Target, the HmuY protein of the Bacteroidota/Chlorobiota group: MAITALTVAALLSSCSKKDDQAAPQKPTIVSTTAVNIDADVANKGSFTLYSLADNKVVPNSDSATSKWDIGFRATTIIVNGGVSGPGSAAAQVVSGVYNDLILAPESGYATDAAATKAITAWYTYNMDTHIISPIAGKFIVLKTASGKYAKLEVTSYYKDAPVPPTATSVSRYYHFRYVLQADGTRNFK

Starting minibinder: QKKLSKKEKQNLFKKFKKLLEEGVKNGDLEKIEKAYEEYMELADDQEMKYVFEDMYQEALAEIAKQ

In silico complex, binder last:
């Protein structure tokens, strides 16, 4: 029944817990993965649209909005900008070690044009095995539809990310990791 | 839509990949566009078609730098 004293202690505990919490000073950084994102397995010619902020597929009924950042259809990757959507997204493929990039480049971004997409040359294709493999040491740096910075690495093109994929693996399932800086800076740490 | 054997698919892809490469080397946009159109008409595998489309887009981008 004497909840008042507990409430005061809980408030002080909350304040002390809050004060004791040496949390990262950048609570706006999202570091996560996307798993088994269907990139038109049914071969209908449509893109799967994705929100990095929500870590979720966006319905195609929202394609004419800024709710999505990046889209996938088989090997084709689009951004929400230029001819592909109404947003301000832009991207570039960079070489290096994904974990080592702690500051997004200031320049070098392109958006999608009819003849040329911003994201190309992210995979190899083996003509003998028909296996599509992300290129080791290449990943994407992206300005999102709302102008925030992200880095994104495709890690597999196959359902359940087999190591290695085989002739029976089901293609057009994207796996990727990404870091999104939602505060508008170029910092990934 | 004619179904191609595995070897026929490989040979078709290799032939037209070489035509794209020659077009880029010579700055020949018309050759690149023709190679793309012909490959897409003859090919029967959608995954290979998407890969070839990516190669075509890369060829267009390379010519634009010349």
């Amino acid at each position: 029944m004497a909840i008042t004293a507990l409430t005061v202690a809980a408030l002080l505990s909350s304040c002390s817990k809050k004060d004791d919490q040496a949390a990262p000073q950048k609570p706006t950084i999202v570091s996560t993965t996307a798993v088994n994102i269907d990139a038109d397995v049914a071969n209908k010619g449509s893109f799967t649209l994705y929100s990095l902020a929500d870590n979720k597929v966006v319905p195609n009924s929202d394609s004419a909005t800024s709710k999505w950042d990046i889209g996938f259809r088989a090997t084709t990757i689009i951004v929400n900008g230029g001819v592909s959507g109404p947003g301000s997204a832009a991207a570039q493929v960079v070489s290096g070690v994904y974990n080592d990039l702690i500051l997004a480049p200031e320049s070098g971004y392109a958006t999608d044009a009819a003849a040329t997409k911003a994201i190309t040359a992210w995979y190899t294709y083996n003509m003998d095995t028909h296996i599509i493999s992300p290129i080791a040491g290449k990943f994407i740096v992206l300005k999102t539809a709302s102008g925030k910075y992200a880095k994104l690495e495709v890690t597999s093109y196959y359902k359940d990310a087999p190591v290695p994929p085989t002739a029976t693996s089901v293609s057009r399932y994207y796996h990727f990791r990404y870091v999104l800086q939602a505060d508008g800076t170029r910092n990934f740490k | 839509q004619k179904k191609l054997s595995k070897k026929e698919k490989q040979n078709l892809f290799k032939k037209f990949k070489k035509l794209l490469e020659e077009g880029v080397k010579n700055g020949d946009l018309e050759k690149i566009e023709k190679a793309y159109e012909e490959y897409m008409e003859l090919a029967d595998d959608q995954e290979m078609k998407y890969v070839f489309e990516d190669m075509y887009q890369e060829a267009l981008a390379e010519i634009a730098k010349q």

The target site combines strand residues, including Arg73, Tyr123, Tyr125 and His130, with loop residues such as Asn43, Thr75, Met127, Asp128, Tyr157 and Arg172. The binder meets it with helix 1 (positions 10–14) and helix 3 (from position 46 onward). All structures and binding outcomes here come from computation, not experiment. Every replacement is in the binder, and each candidate is built on and compared with the current lead, initially the starting design.

## Candidate 1

Q: What do Gln46→Ser and Val51→Trp do together?

A: Predicted affinity falls sharply. Ser46 trades contact with target Asn43 for a hydrogen bond to target Arg172. Trp51 still meets the target's Tyr123 and Tyr125 and adds Met127, but binder Phe13 loses Tyr125 and binder Met48 loses His130. The bulky indole may crowd its neighbours.

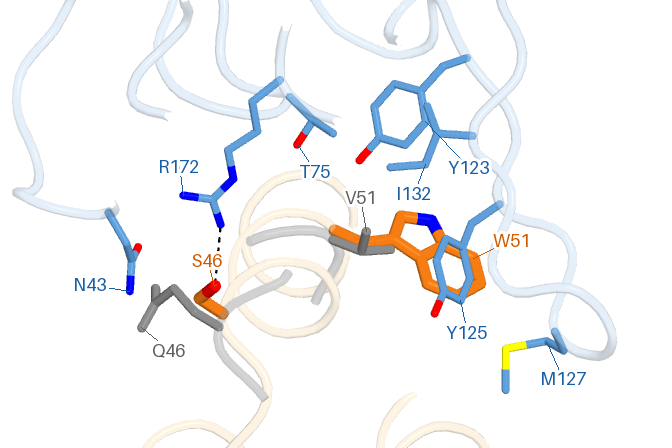
Val51→Trp and Gln46→Ser near target Asn43, Tyr123, Tyr125 and Arg172, with old side chains gray, new ones orange and target residues blue. Dashes in these pictures mark polar contacts in a single prediction; only those that persist from model to model count as bonds in the text.

## Candidate 2

Q: How do Gln10→Met and Asp54→Glu fare?

A: They bring a large fall in predicted affinity. Gln10 hydrogen-bonds to the target's Asp128 and Met127 backbone, whereas methionine only grazes them. Glu54 keeps aspartate's bonds to target Thr75 and Tyr123 and adds Thr76, so the loss at position 10 is the more visible suspect.

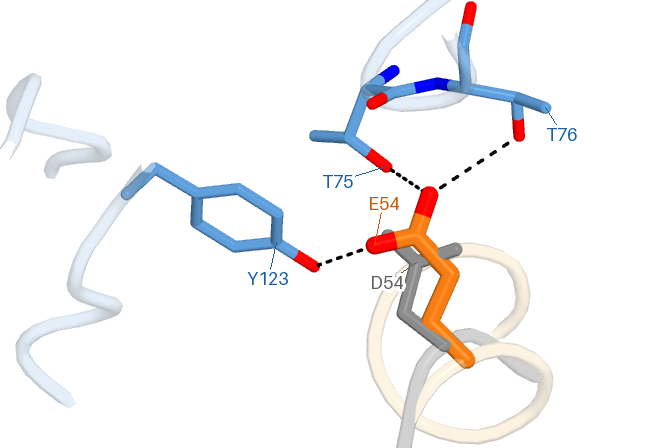
Asp54→Glu beside target Thr75, Thr76 and Tyr123.

## Candidate 3

Q: What about Gln10→Tyr, Glu47→Tyr and Asp54→Leu?

A: Predicted affinity falls steeply, and the model cannot place the binder reliably. The replacements remove Glu47's salt bridge to target Arg172 and the polar groups through which Gln10 and Asp54 bond, which may together explain the result.

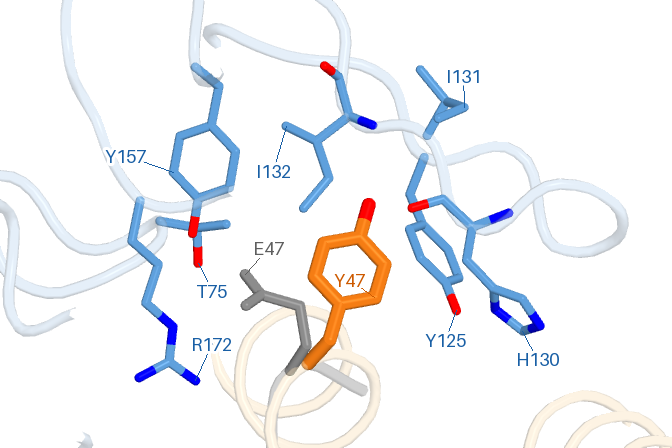
Glu47→Tyr, overlaid on the current lead's pose, near target Ile132, Tyr157 and Arg172.

## Candidate 4

Q: What follows from Lys14→Ala, Tyr50→Lys and Gln57→His?

A: Predicted affinity falls a long way, with no dependable docking. In the current lead, Lys14 rests against target Met127, Gln57 skims the target loop around Ala115, and Tyr50 lies against target Arg73, Ala74 and Arg172. A lysine between those arginines could be repelled.

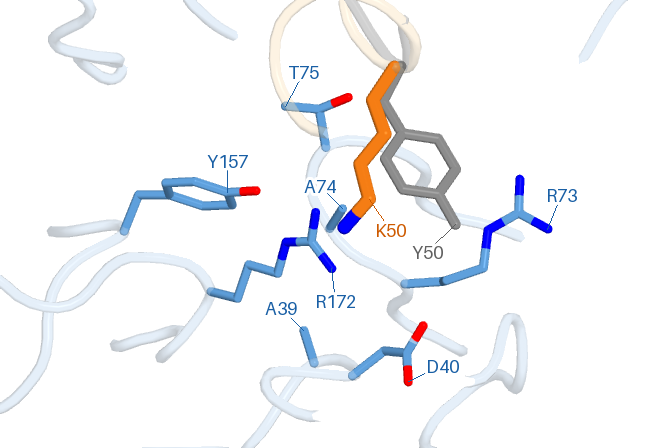
Tyr50→Lys, overlaid on the current lead's pose, near target Arg73, Ala74 and Arg172.

## Candidate 5

Q: What happens with Glu58→Gln and Ala61→Thr?

A: Predicted affinity rises, and this becomes the current lead. Glu58 only brushes target Thr120 and Ala121, while Gln58 settles against Ala121, perhaps because a neutral amide is easier to bury. Position 61 stays marginal to target Thr116. Neither replacement is tested alone.

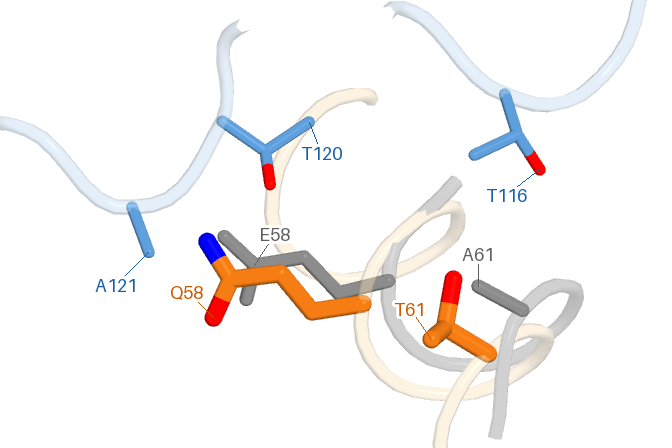
Glu58→Gln and Ala61→Thr beside target Thr116, Thr120 and Ala121.

## Candidate 6

Q: How does the binder respond to Phe13→Ala and Val51→Ile?

A: Its predicted affinity falls markedly, and its placement becomes uncertain. Phe13 and Val51 share target Tyr125, with Phe13 also covering target Met127. Alanine probably leaves a gap in this hydrophobic cluster, though isoleucine's extra bulk may also matter.

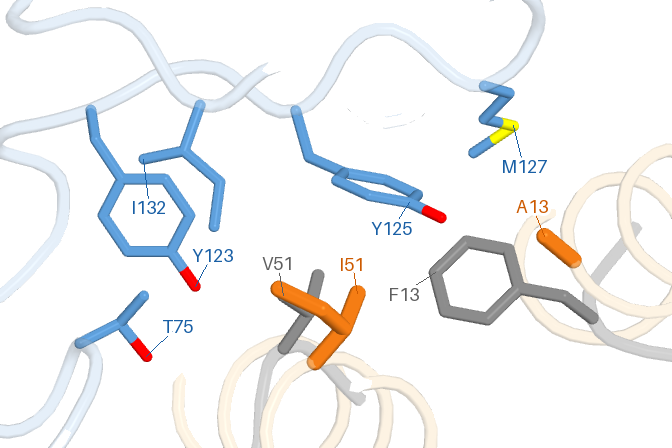
Val51→Ile and Phe13→Ala near target Tyr123, Tyr125 and Met127.

## Candidate 7

Q: What comes of Glu47→Tyr, Tyr50→His and Gln58→Glu?

A: The fall in predicted affinity is large, and no trustworthy complex emerges. Tyrosine cannot reproduce Glu47's salt bridge, histidine is shorter than Tyr50, which now hydrogen-bonds to target Arg73, and Glu58 reverses a replacement from candidate 5. Any of these could contribute.

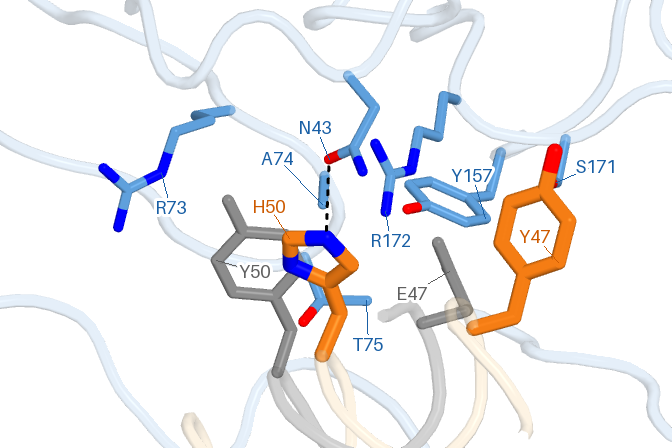
Tyr50→His and Glu47→Tyr near target Arg73, Tyr157 and Arg172.

## Candidate 8

Q: Where do Gln10→Tyr and Tyr50→Asp take the design?

A: Predicted affinity falls heavily. Tyr10 touches target Met127 without glutamine's hydrogen bonds. Asp50 gains a salt bridge to target Arg172 and a bond to target Tyr157 but gives up Arg73. Binder Glu47 loses Tyr157, suggesting that the two acids compete for partners.

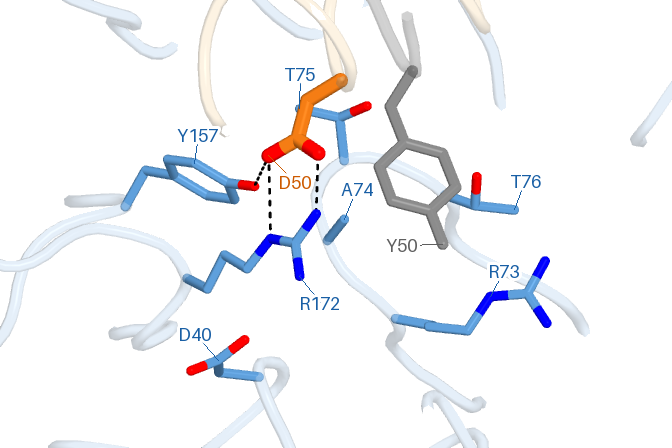
Tyr50→Asp among target Arg73, Ala74, Tyr157 and Arg172.

## Candidate 9

Q: What does Tyr50→Leu do alone?

A: Predicted affinity falls sharply. Leucine keeps contact with target Ala74 but loses both Arg73 and Arg172. Hydrophobicity alone seems insufficient here, since tyrosine offers arginines a flat aromatic face and a hydrogen-bonding hydroxyl.

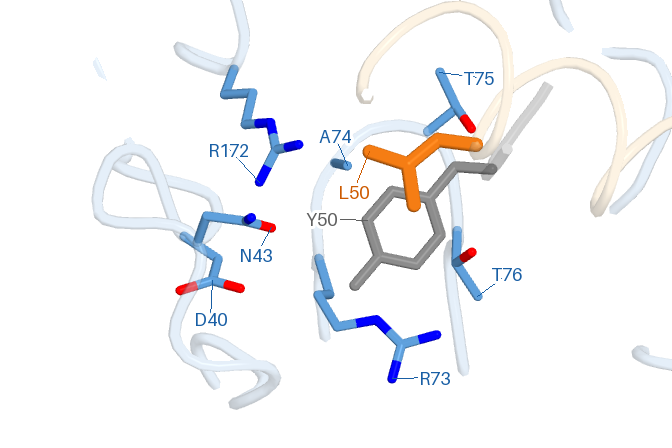
Tyr50→Leu beside target Arg73, Ala74 and Arg172.

## Candidate 10

Q: How about Gln10→Ala, Glu47→Trp and Val51→Phe?

A: Predicted affinity falls far below the current lead's, leaving the binder's position unresolved. Gln10's amide and Glu47's charge disappear, and a large ring replaces the valine nestled against target Tyr123 and Tyr125. Lost polar bonds and crowding are both plausible causes.

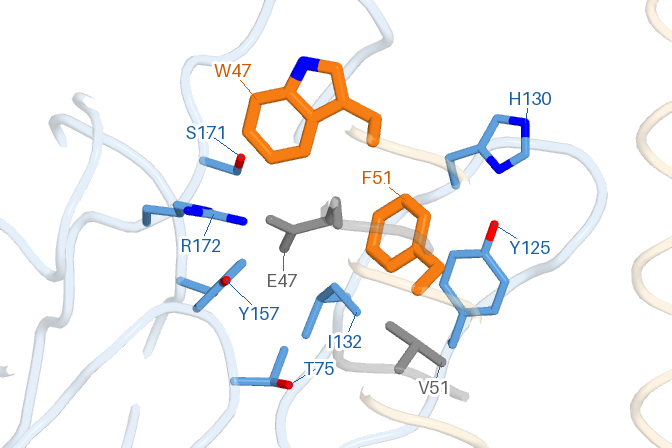
Glu47→Trp and Val51→Phe near target Tyr125, Ile132, Tyr157 and Arg172.

## Candidate 11

Q: What is the effect of Asp54→Phe and Gln57→Leu?

A: Predicted affinity falls steeply, without a reliable bound arrangement. Phenylalanine cannot supply Asp54's hydrogen bonds to target Thr75 and Tyr123, which probably matters more than altering Gln57's contact with target Ala115.

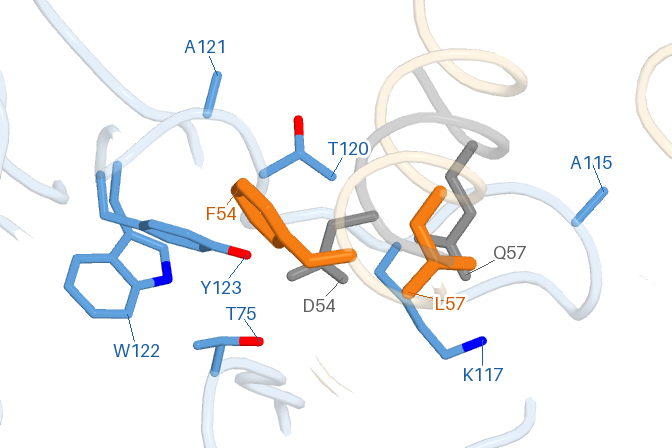
Asp54→Phe and Gln57→Leu near target Thr75, Ala115 and Tyr123.

## Candidate 12

Q: What does Gln46→Ser do by itself?

A: It gives a rise in predicted affinity and is carried forward. Glutamine merely leans on target Asn43, whereas serine hydrogen-bonds to both Asn43 and target Arg172. This points to Trp51 as the likely problem in candidate 1.

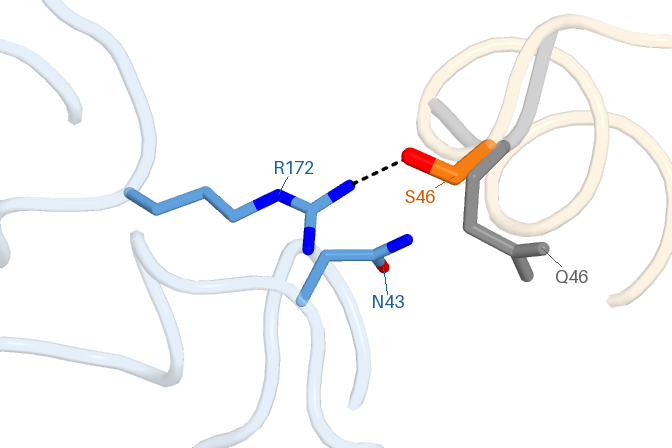
Gln46→Ser with target Asn43 and Arg172.

## Candidate 13

Q: And Tyr50→Ser?

A: Predicted affinity falls. Serine hydrogen-bonds to target Thr75 but loses tyrosine's contacts with target Arg73, Ala74 and Arg172, and binder Ser46 loses its bond to Asn43. The new bonding may explain why the penalty is milder than leucine's.

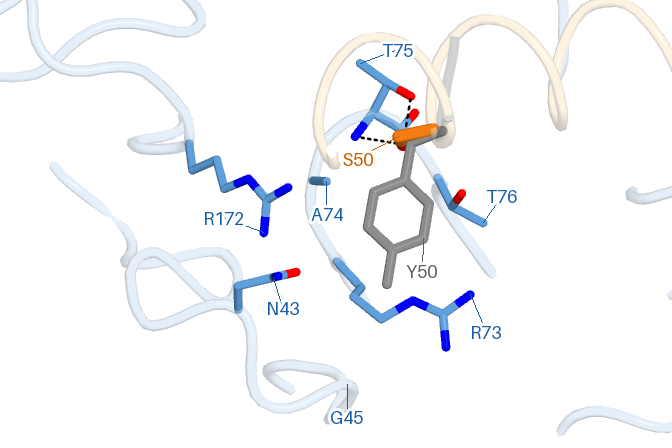
Tyr50→Ser near target Arg73, Thr75 and Arg172.

## Candidate 14

Q: What results from Glu47→Arg and Val51→Ala?

A: Predicted affinity falls greatly, and the model finds no convincing fit. Glu47 pairs with target Arg172 and bonds to target Tyr157 and Ser171, so arginine would put like charges together. Alanine would also offer less surface to target Tyr123 and Tyr125.

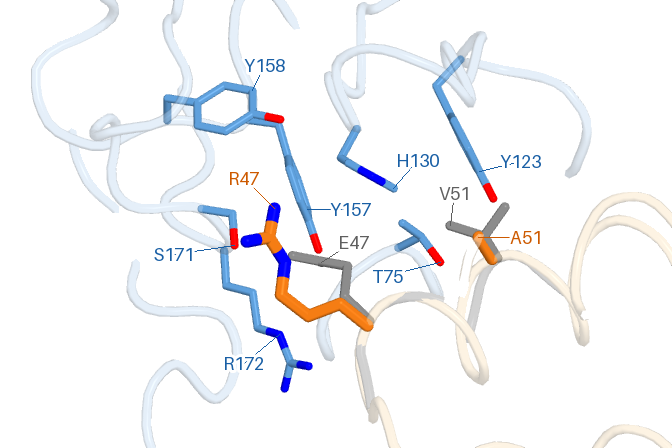
Glu47→Arg and Val51→Ala, overlaid on the current lead's pose, near target Tyr123, Tyr157 and Arg172.

## Candidate 15

Q: What do Gln57→Ser, Leu60→Val and Ala64→Gln bring?

A: Predicted affinity rises, making this the current lead. Ser57 exchanges contact with target Ala115 for a hydrogen bond to the target's Lys117 backbone. Val60 sits against target Thr116, where leucine had only grazed Ala115, and Gln64 makes slight contact with Thr116. Shorter side chains at 57 and 60 may suit this loop, though none is isolated. The gain comes despite binder Lys14, Lys17 and Glu47 losing contacts with target Asp128, Met127 and Ser171, respectively.

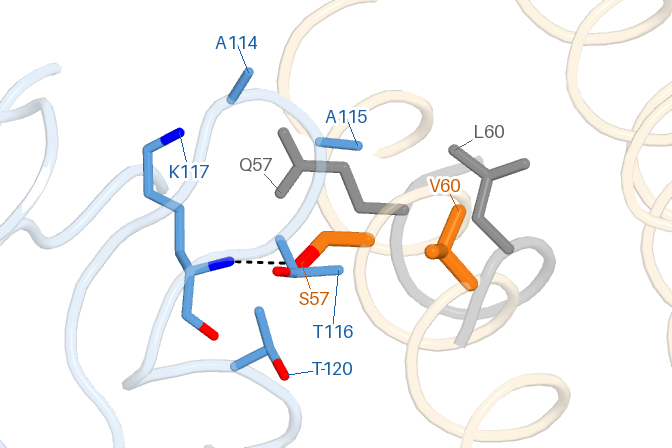
Gln57→Ser and Leu60→Val beside target Ala115, Thr116 and Lys117.

## Candidate 16

Q: How do Gln10→Arg, Phe13→Arg and Ser46→Ala fare?

A: Predicted affinity falls sharply, and the docking is unreliable. Arg10 might in principle pair with target Asp128, but Arg13 puts charge where phenylalanine covers target Tyr125 and Met127, and Ala46 lacks serine's bonding hydroxyl.

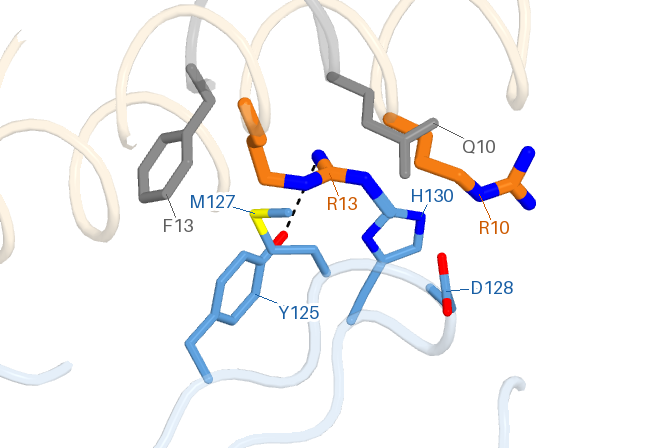
Phe13→Arg and Gln10→Arg near target Tyr125, Met127 and Asp128.

## What the predictions favor

The best design is candidate 15: QKKLSKKEKQNLFKKFKKLLEEGVKNGDLEKIEKAYEEYMELADDSEMKYVFEDMYSQAVTEIQKQ

It carries Gln46→Ser, Gln57→Ser, Glu58→Gln, Leu60→Val, Ala61→Thr and Ala64→Gln. Its predicted affinity is far above the starting design's, and its interface is modelled with confidence.

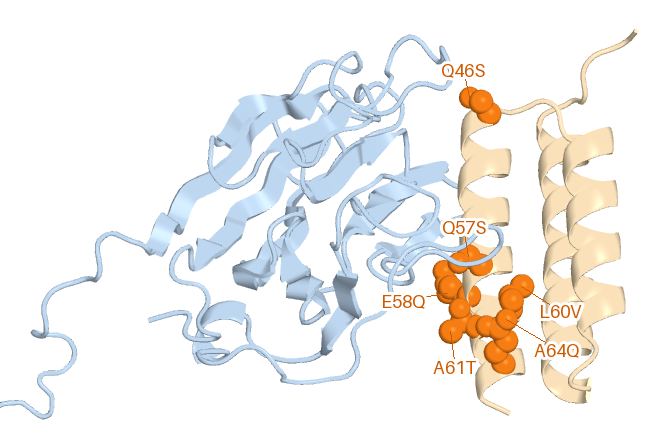
The whole final complex, with the target pale blue, the binder pale orange and side chains that differ from the start as orange spheres.

The clearest preferences, from single replacements, are for binder Tyr50 against target Arg73 and Arg172, and a small hydroxyl at binder position 46 bonding to target Asn43 and Arg172.

Combined replacements give less direct evidence. They favor an acid at binder position 47 for target Arg172 and Tyr157, Asp54 for target Thr75 and Tyr123, and Gln10 for target Asp128. Binder Phe13 and compact Val51 supply hydrophobic cover for the target's Tyr123, Tyr125 and Met127. Along the target's Thr116–Ala121 loop, the predictions favor short side chains at binder positions 57 and 60 and a neutral amide at 58.

They disfavor replacing Tyr50, placing positive charge near the target's arginines, putting large rings at position 51, and exchanging the hydrogen-bonding groups at 10, 47 and 54 for hydrophobic ones.